The target was a YbaB/EbfC DNA-binding family protein from Mycobacteriaceae: MTGLADRVVARIARQRDLLHSLNEHCDAIRVRATTRNRAVSVEVDAMGGLTDLTLGSAATQLSPNDLSELIVNIGQTAAKAALSRRDQLVAQFRAEFDQLRADPSDEPHGNPT

The starting binder was a nanobody of 126 residues: QVQLVESGGGLVQAGGSLRLSCAASGRTLSTYDMGWFRQAQGKEREFVATITRIGGSTYYTNSVKGRFTISRDDATNTVYLQMNSLKPEDTAIYYCAAGRFIVTEDYYIEINVDYWGQGTQVTVSS

Co-folded model of the target and the binder:
Amino acid sequence: MTGLADRVVARIARQRDLLHSLNEHCDAIRVRATTRNRAVSVEVDAMGGLTDLTLGSAATQLSPNDLSELIVNIGQTAAKAALSRRDQLVAQFRAEFDQLRADPSDEPHGNPT
Amino acid sequence: QVQLVESGGGLVQAGGSLRLSCAASGRTLSTYDMGWFRQAQGKEREFVATITRIGGSTYYTNSVKGRFTISRDDATNTVYLQMNSLKPEDTAIYYCAAGRFIVTEDYYIEINVDYWGQGTQVTVSS
Repeated sequence: MTGLADRVVARIARQRDLLHSLNEHCDAIRVRATTRNRAVSVEVDAMGGLTDLTLGSAATQLSPNDLSELIVNIGQTAAKAALSRRDQLVAQFRAEFDQLRADPSDEPHGNPT
Repeated sequence: QVQLVESGGGLVQAGGSLRLSCAASGRTLSTYDMGWFRQAQGKEREFVATITRIGGSTYYTNSVKGRFTISRDDATNTVYLQMNSLKPEDTAIYYCAAGRFIVTEDYYIEINVDYWGQGTQVTVSS
């Protein structure tokens, strides 16, 4: 019983550490999307929020309407990529979490055959 | 987890060639898109080339297309950049990167570079 309780506590600590790692990696997500001619470059955070916008000299070749449409489109593309990366991190977390639950060393005393 | 170490940089005359290598330790590179970036003094880091993890598709910034070739060898955990017909404007610190890089007809997109190398200097004299 004592050995089982110690293993349960250790597993919870590892699960907590894994959750903290997931949160740190998710919070660190930054996506920068840049047009091939470098007219527009945007950066978004993990929530898809705009954190930077840079206009290069090629941007002056665009009408205001074309430039506005391009900025919206590249911003949406960057935001979609940020959400996709977040989904990937969550999937990796689930796989590691499931592997941690399946660790046989956590079960030798409490698991009937 | 992954450490990336670049090598093969140096001084070369214009028109010359260099081959950069990026060796990884730790986890295998097979799960990452790999890329080369460069930073000239006083400028922002810029995308040079990427090679996808699946299919090995390659993409290049326009200024190097036809002169540079990116390749990967997942068995040796190494990425290469063959640089031919070098120009003085290619002078920069070159960085290897592992992460997710998406290139379309209209954009190139860098999603958090998971690992950066320390960089190797390439200097092209006229």

The site we will be looking at lay along target strand V31 to T35, with I29 and R30 in the loop before it and R36 and R38 in the loop after. Nearby, a target helix presented I74, T77, A81 and R85. Numbering runs sequentially along each chain, rather than by an antibody scheme.

Every structure you will hear about, and every gain or loss, was calculated rather than measured. Each mutant was made from the best nanobody so far, which I will call the parent. The first parent had no reliable predicted placement on the target.

Mutant 1 carried Y107->G and E110->Y in the binder's CDR3 loop, and was disfavored by the calculation. It removed an aromatic ring at one position and put one in place of an acid at another. Neither design could be placed reliably, so contacts offered no explanation.

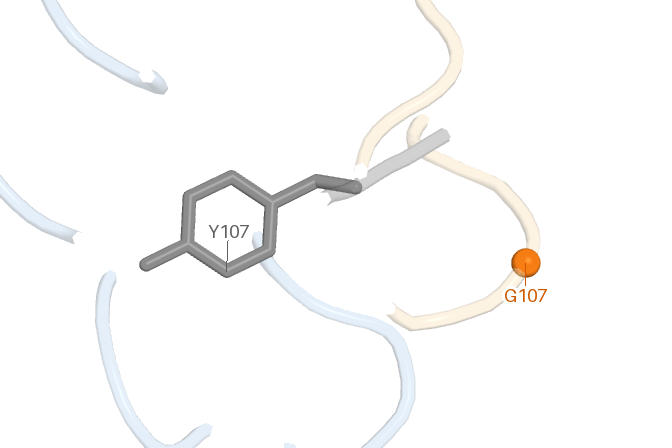
Y107->G, with the old binder laid onto the new pose, the old side chain gray and the new orange; target residues, blue in close-ups, are too distant to appear. Here and below, any dashes link polar atoms that lie close in one sampled model; the text goes by what most predictions agree on, which may be fewer bonds.

Mutant 2 combined Y107->F, Y108->L and E110->Q, and the calculation strongly favored it. A defined complex appeared. Binder L108 and Q110 formed backbone hydrogen bonds with the backbone of target T34 and R32, respectively, as neighboring strands do in a sheet. Binder F107 nestled against target T34, T35, I74 and T77, between strand and helix. Phenylalanine lacks tyrosine's hydroxyl and may have been easier to bury there, although no substitution was tested alone. All three were carried forward in the new parent.

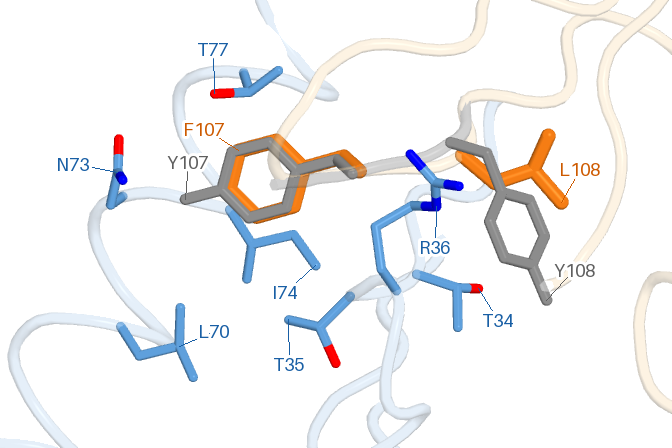
Y107->F and Y108->L beside target T34, T35, I74 and T77.

Mutant 3, with V103->Y, T104->D and N112->I, was strongly disfavored. In the parent, V103 grazed target R36, the backbone of T104 hydrogen-bonded to that arginine, and N112 held the backbone of target R30 through both its main chain and its side chain. The mutant had no dependable pose. Isoleucine cannot supply asparagine's side-chain bond, which may have contributed.

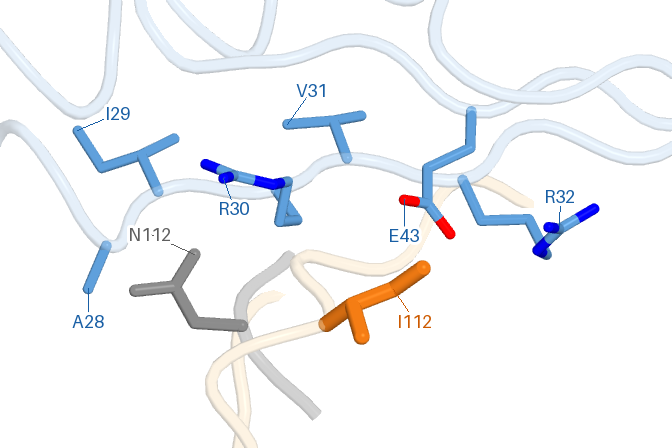
N112->I near target A28, I29, R30, V31 and R32.

In mutant 4, Q110->S and N112->V were heavily disfavored. The parent's pairing with target R32 and R30 gave way to an uncertain placement. Serine and valine can both make backbone bonds, so I would suspect the side chains, perhaps the missing amide at 112.

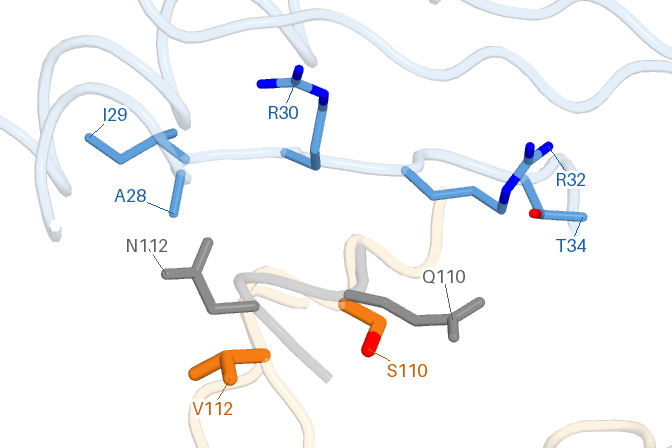
Q110->S and N112->V with target A28, I29, R30, R32 and T34.

Mutant 5 brought in F107->E, L108->T and Q110->W, and the calculation disfavored it by a wide margin. These positions had supplied the ring against the target helix and the pairing with target T34 and R32; now no clear complex emerged. Burying a carboxylate beside target I74 would plausibly be costly.

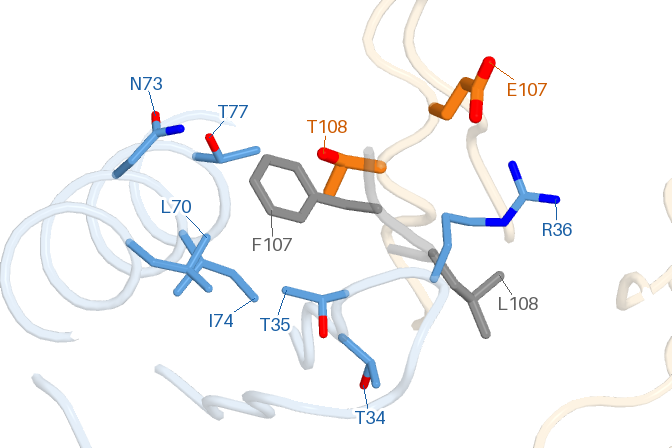
F107->E and L108->T, laid onto the parent's pose, near target T34, T35, I74 and T77.

Next, T104->W, D106->L and F107->D made up mutant 6, which was strongly disfavored. The parent's T104 and D106 had engaged target R36 through their backbones, but the mutant could not be positioned with confidence. An acid had again replaced the ring at 107, though the larger, greasier residues near R36 may also have mattered.

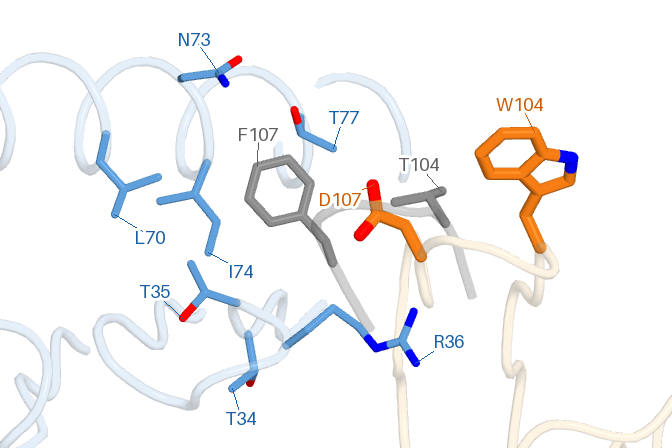
T104->W and F107->D, laid onto the parent's pose, near target R36, I74 and T77.

Mutant 7 joined F107->H, L108->F and N112->D, and was sharply disfavored. The parent's contacts along the target strand and helix were replaced by no trustworthy arrangement. Histidine is a more polar ring than phenylalanine, and aspartate has asparagine's shape without its hydrogen-bond donor, so similar shape may not have been enough.

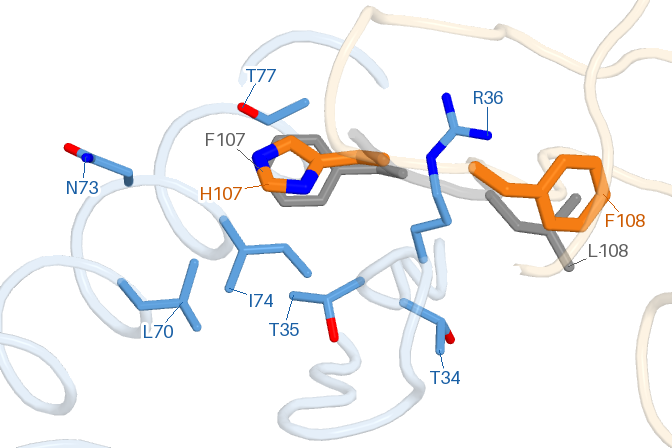
F107->H and L108->F beside target T34, T35, I74 and T77.

Mutant 8 carried Y59->N in CDR2 and V113->T in CDR3, and the calculation strongly favored it. Neither position made lasting contact with the target, before or after. Elsewhere, binder R100 came to rest against target R85, despite their shared positive charge. The more polar residues may have altered how CDR3 sat, but the contacts did not establish why the gain was so large, or which substitution produced it. Both were kept, and this became the parent.

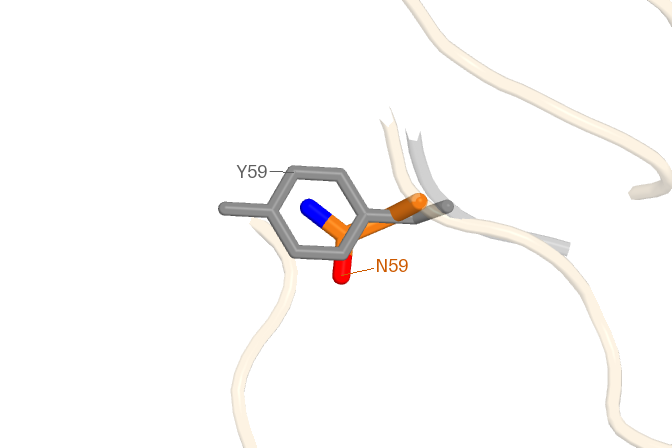
Y59->N, with no target residue near enough to be drawn.

For mutant 9, the substitutions were D106->Y, F107->D and N112->P, and they were strongly disfavored. In the new parent, N112 hydrogen-bonded to the backbone of target A28 and R30 and leaned on I29. The mutant had no reliable pose. Proline lacks both a side-chain amide and a backbone NH, and the ring at 107 was gone too, so either loss could have been responsible.

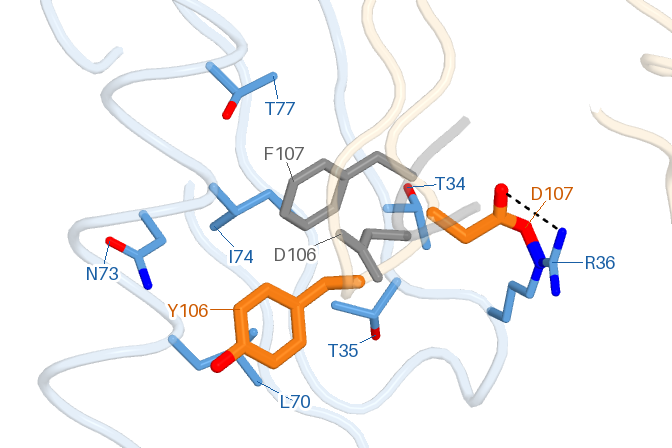
F107->D and D106->Y near target T35, R36, I74 and T77.

Mutant 10 paired D106->W with L108->F and was disfavored by the calculation. Both positions kept their backbone pairing, 106 with target R36 and 108 with target T34. The larger aromatic side chains gained no packing, and the unchanged contacts left the decline unexplained.

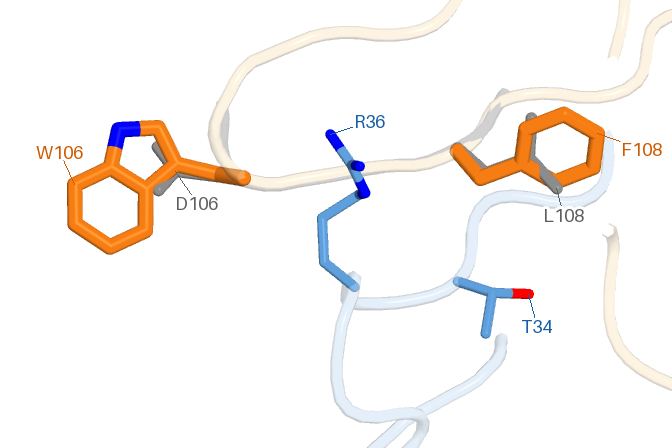
L108->F and D106->W with target T34 and R36.

Mutant 11, carrying T104->R, F107->V and I109->L, was heavily disfavored. Position 104 kept its backbone bond to target R36, and binder E105 gained one. L109 still met target T77 and also reached A33. V107 touched target A33 and I74, but lost the ring's contacts with T34, T35 and T77, while binder R100 no longer rested on target R85. Valine may have been too short to span strand and helix.

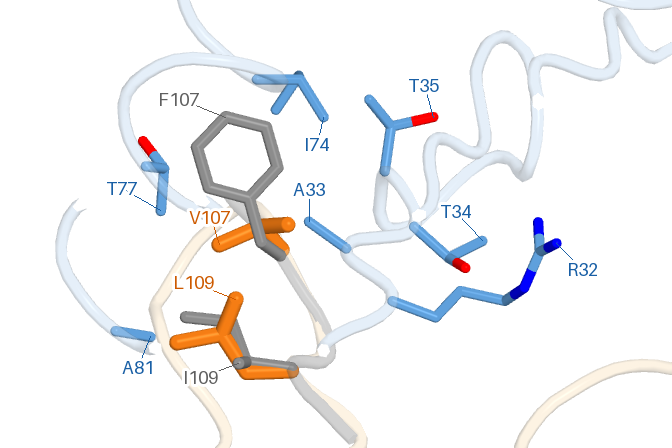
F107->V and I109->L among target A33, T34, T35, I74 and T77.

In mutant 12, T31->I in the binder's CDR1 accompanied L108->R and Q110->L, and the calculation strongly disfavored the set. Binder T31 had made no persistent contact, whereas 108 and 110 had paired with target T34 and R32. The placement became uncertain. An added positive charge may have suited this arginine-rich stretch of the target poorly.

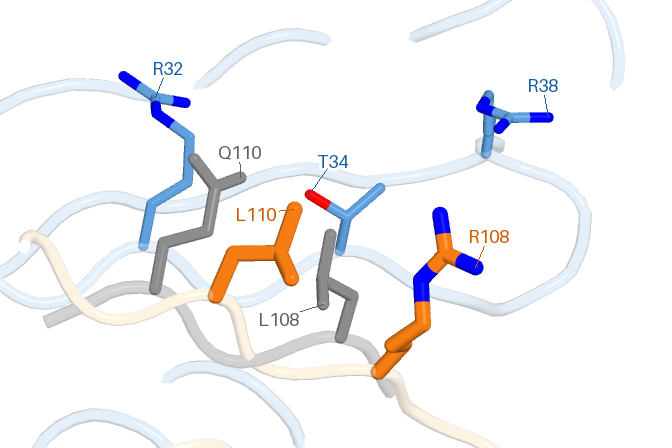
L108->R and Q110->L near target R32, T34 and R38.

Mutant 13 had R100->V and D106->G, and was strongly disfavored. G106 preserved the backbone bond to target R36, but V100 did not keep arginine's contact with target R85. Notice that removing a close pair of like charges brought no net benefit. Lost packing, or glycine's extra flexibility, may have outweighed any relief.

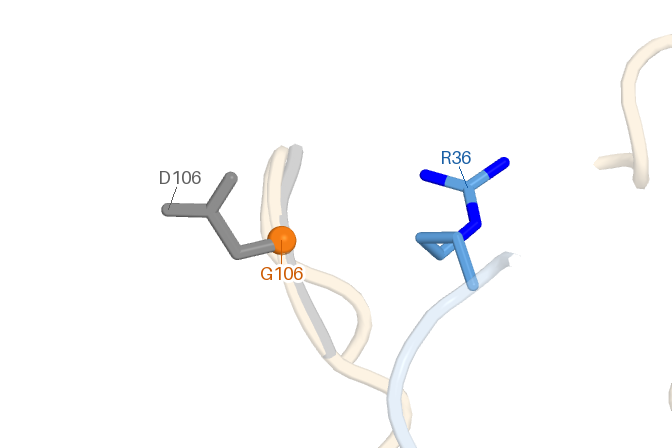
D106->G beside target R36.

With R100->K, F107->M and L108->F, mutant 14 was disfavored by a large margin. Lysine kept the charge at 100 but lost the contact with target R85. M107 still reached target I74 and T77, though no longer T34 or T35. The backbone bond at 108 survived, and binder I109 picked up target A33. A flexible methionine may have been a poor stand-in for a flat ring.

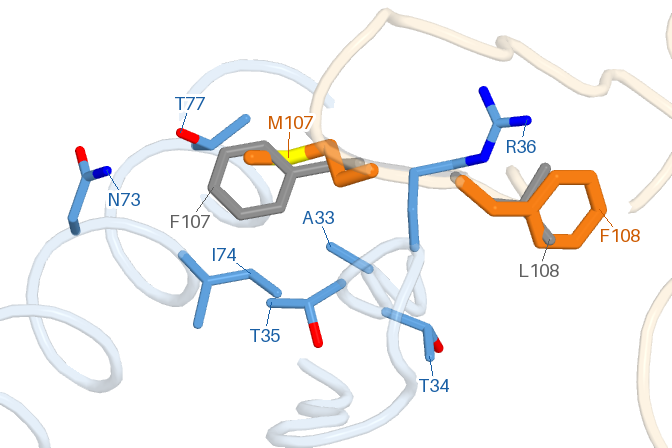
F107->M and L108->F with target A33, T34, T35, I74 and T77.

Mutant 15 combined L108->F and I109->V, and the calculation disfavored it. F108 stayed paired with target T34. Where I109 had pressed against target T77, the shorter valine only brushed that residue, V31 to A33, and A81. Binder R100, F107 and I111 gained contacts with target Q88, N73 and A81, respectively, while binder E46 lost its packing against target R38. The new contacts apparently did not repay the looser fit elsewhere.

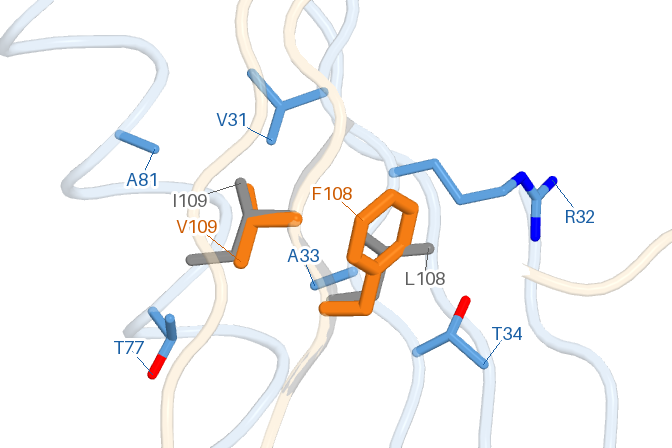
I109->V and L108->F near target V31 to T34, T77 and A81.

Mutant 16 introduced L108->W and N112->W, and was strongly disfavored. The parent had bonded to target T34, A28 and R30 from these positions; the mutant found no convincing pose. Tryptophan may have been too bulky where asparagine had approached the target backbone, though the change at 108 could have shared the blame.

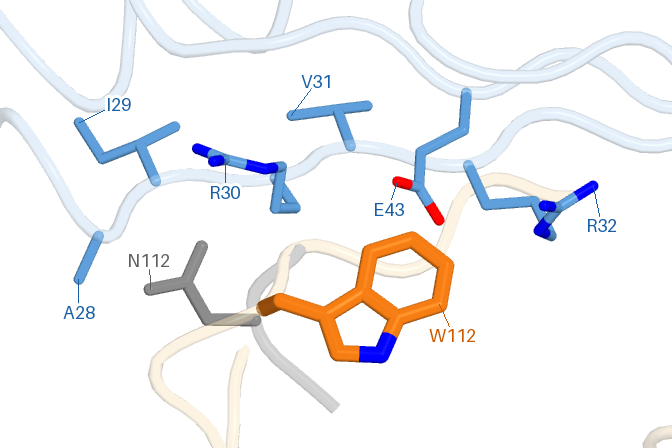
N112->W beside target A28, I29, R30, V31 and R32.

In mutant 17, R100->Y and D106->G were disfavored by the calculation. Tyrosine kept the packing against target R85 without the like charge, and G106 remained bonded to target R36. Compare mutant 13, which differed only in having valine at 100 and fell further. That suggested value in a side chain able to reach R85. The remaining deficit could have come from either tyrosine or glycine.

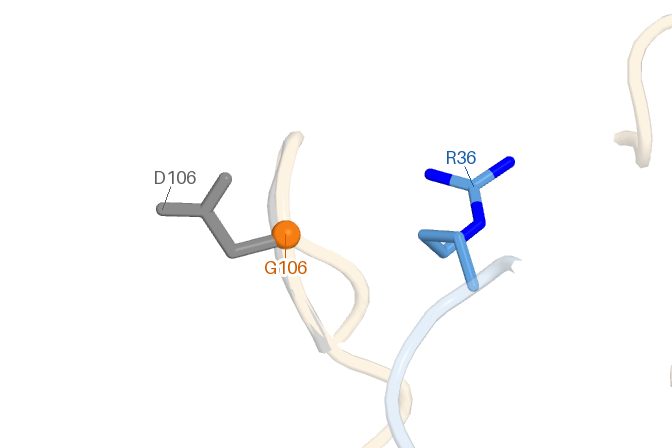
D106->G with target R36.

Mutant 18 carried D106->Q, I109->F and N112->R, and was sharply disfavored. Q106 retained its bond to target R36, binder V103 settled against that arginine, and F109 met target A33 as well as T77. But R112 gave up target A28, I29 and R30 and lay near the positive target R85. Binder R100 lost R85, and binder I111 lost target V31. This end of the loop had probably lost its anchor.

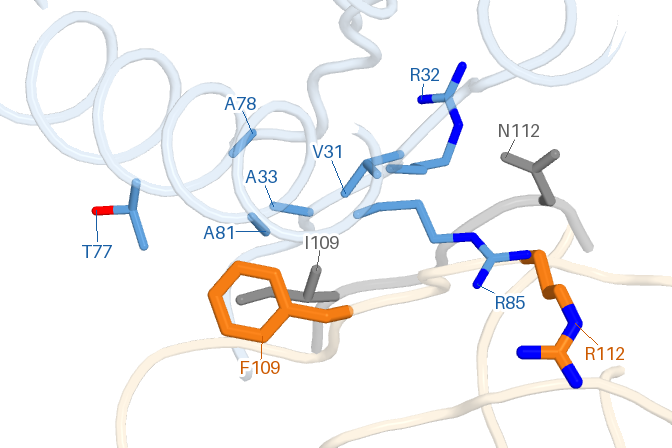
I109->F and N112->R among target V31, A33, T77, A81 and R85.

Mutant 19 combined R100->Y, F107->W and I111->P, and the calculation strongly disfavored it. In the parent, I111 lay against target V31 and R85, R100 also met R85, and F107 bridged strand and helix. No dependable complex remained. Proline may have distorted the paired backbone, or tryptophan may have overfilled the space at 107.

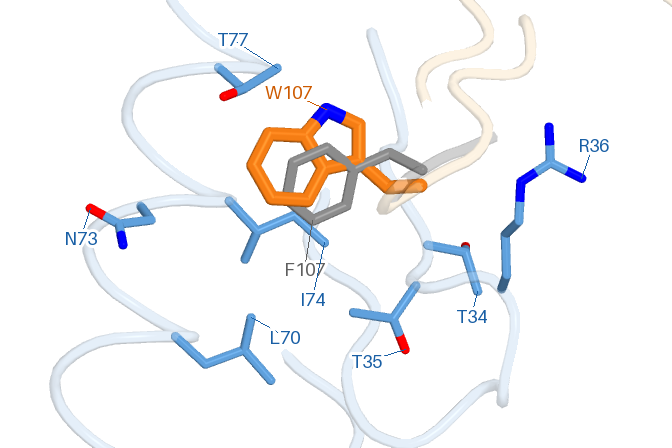
F107->W near target T34, T35, I74 and T77.

The best design overall was therefore mutant 8, strongly favored over the start and with a confidently predicted interface. It carried Y59->N, Y107->F, Y108->L, E110->Q and V113->T: QVQLVESGGGLVQAGGSLRLSCAASGRTLSTYDMGWFRQAQGKEREFVATITRIGGSTNYTNSVKGRFTISRDDATNTVYLQMNSLKPEDTAIYYCAAGRFIVTEDFLIQINTDYWGQGTQVTVSS

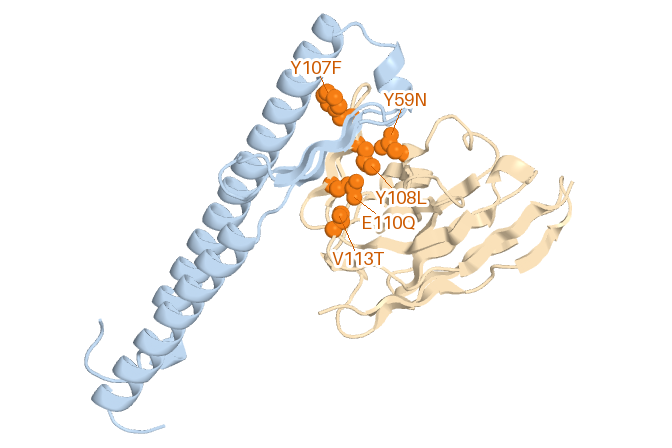
The final complex, with the target pale blue, the binder pale orange and the side chains that differ from the start as orange spheres.

So what did this target want from a binder? The predictions favored a CDR3 lying alongside its strand, with the backbone of binder 106, 108, 110 and 112 paired to target R36, T34, R32 and R30. Between these positions, they favored hydrophobic side chains facing the helix: phenylalanine at 107 and isoleucine at 109 and 111. At 112 they favored asparagine, a small amide able to bond to the target backbone, and at 100 a side chain that could lie against target R85. Framework E46 added a salt bridge to target R38, though it was never varied, and polar N59 and T113 were favored together without steady contacts of their own.

Substitutions always came in groups, so these preferences remain inferences. With that caution, the predictions argued against acids or a different shape at 107, replacing the amide at 112, proline within the paired stretch, and aromatic bulk at 106 or 108. Preserving the backbone pairing alone was not enough; the favored design combined it with side chains that fitted between strand and helix.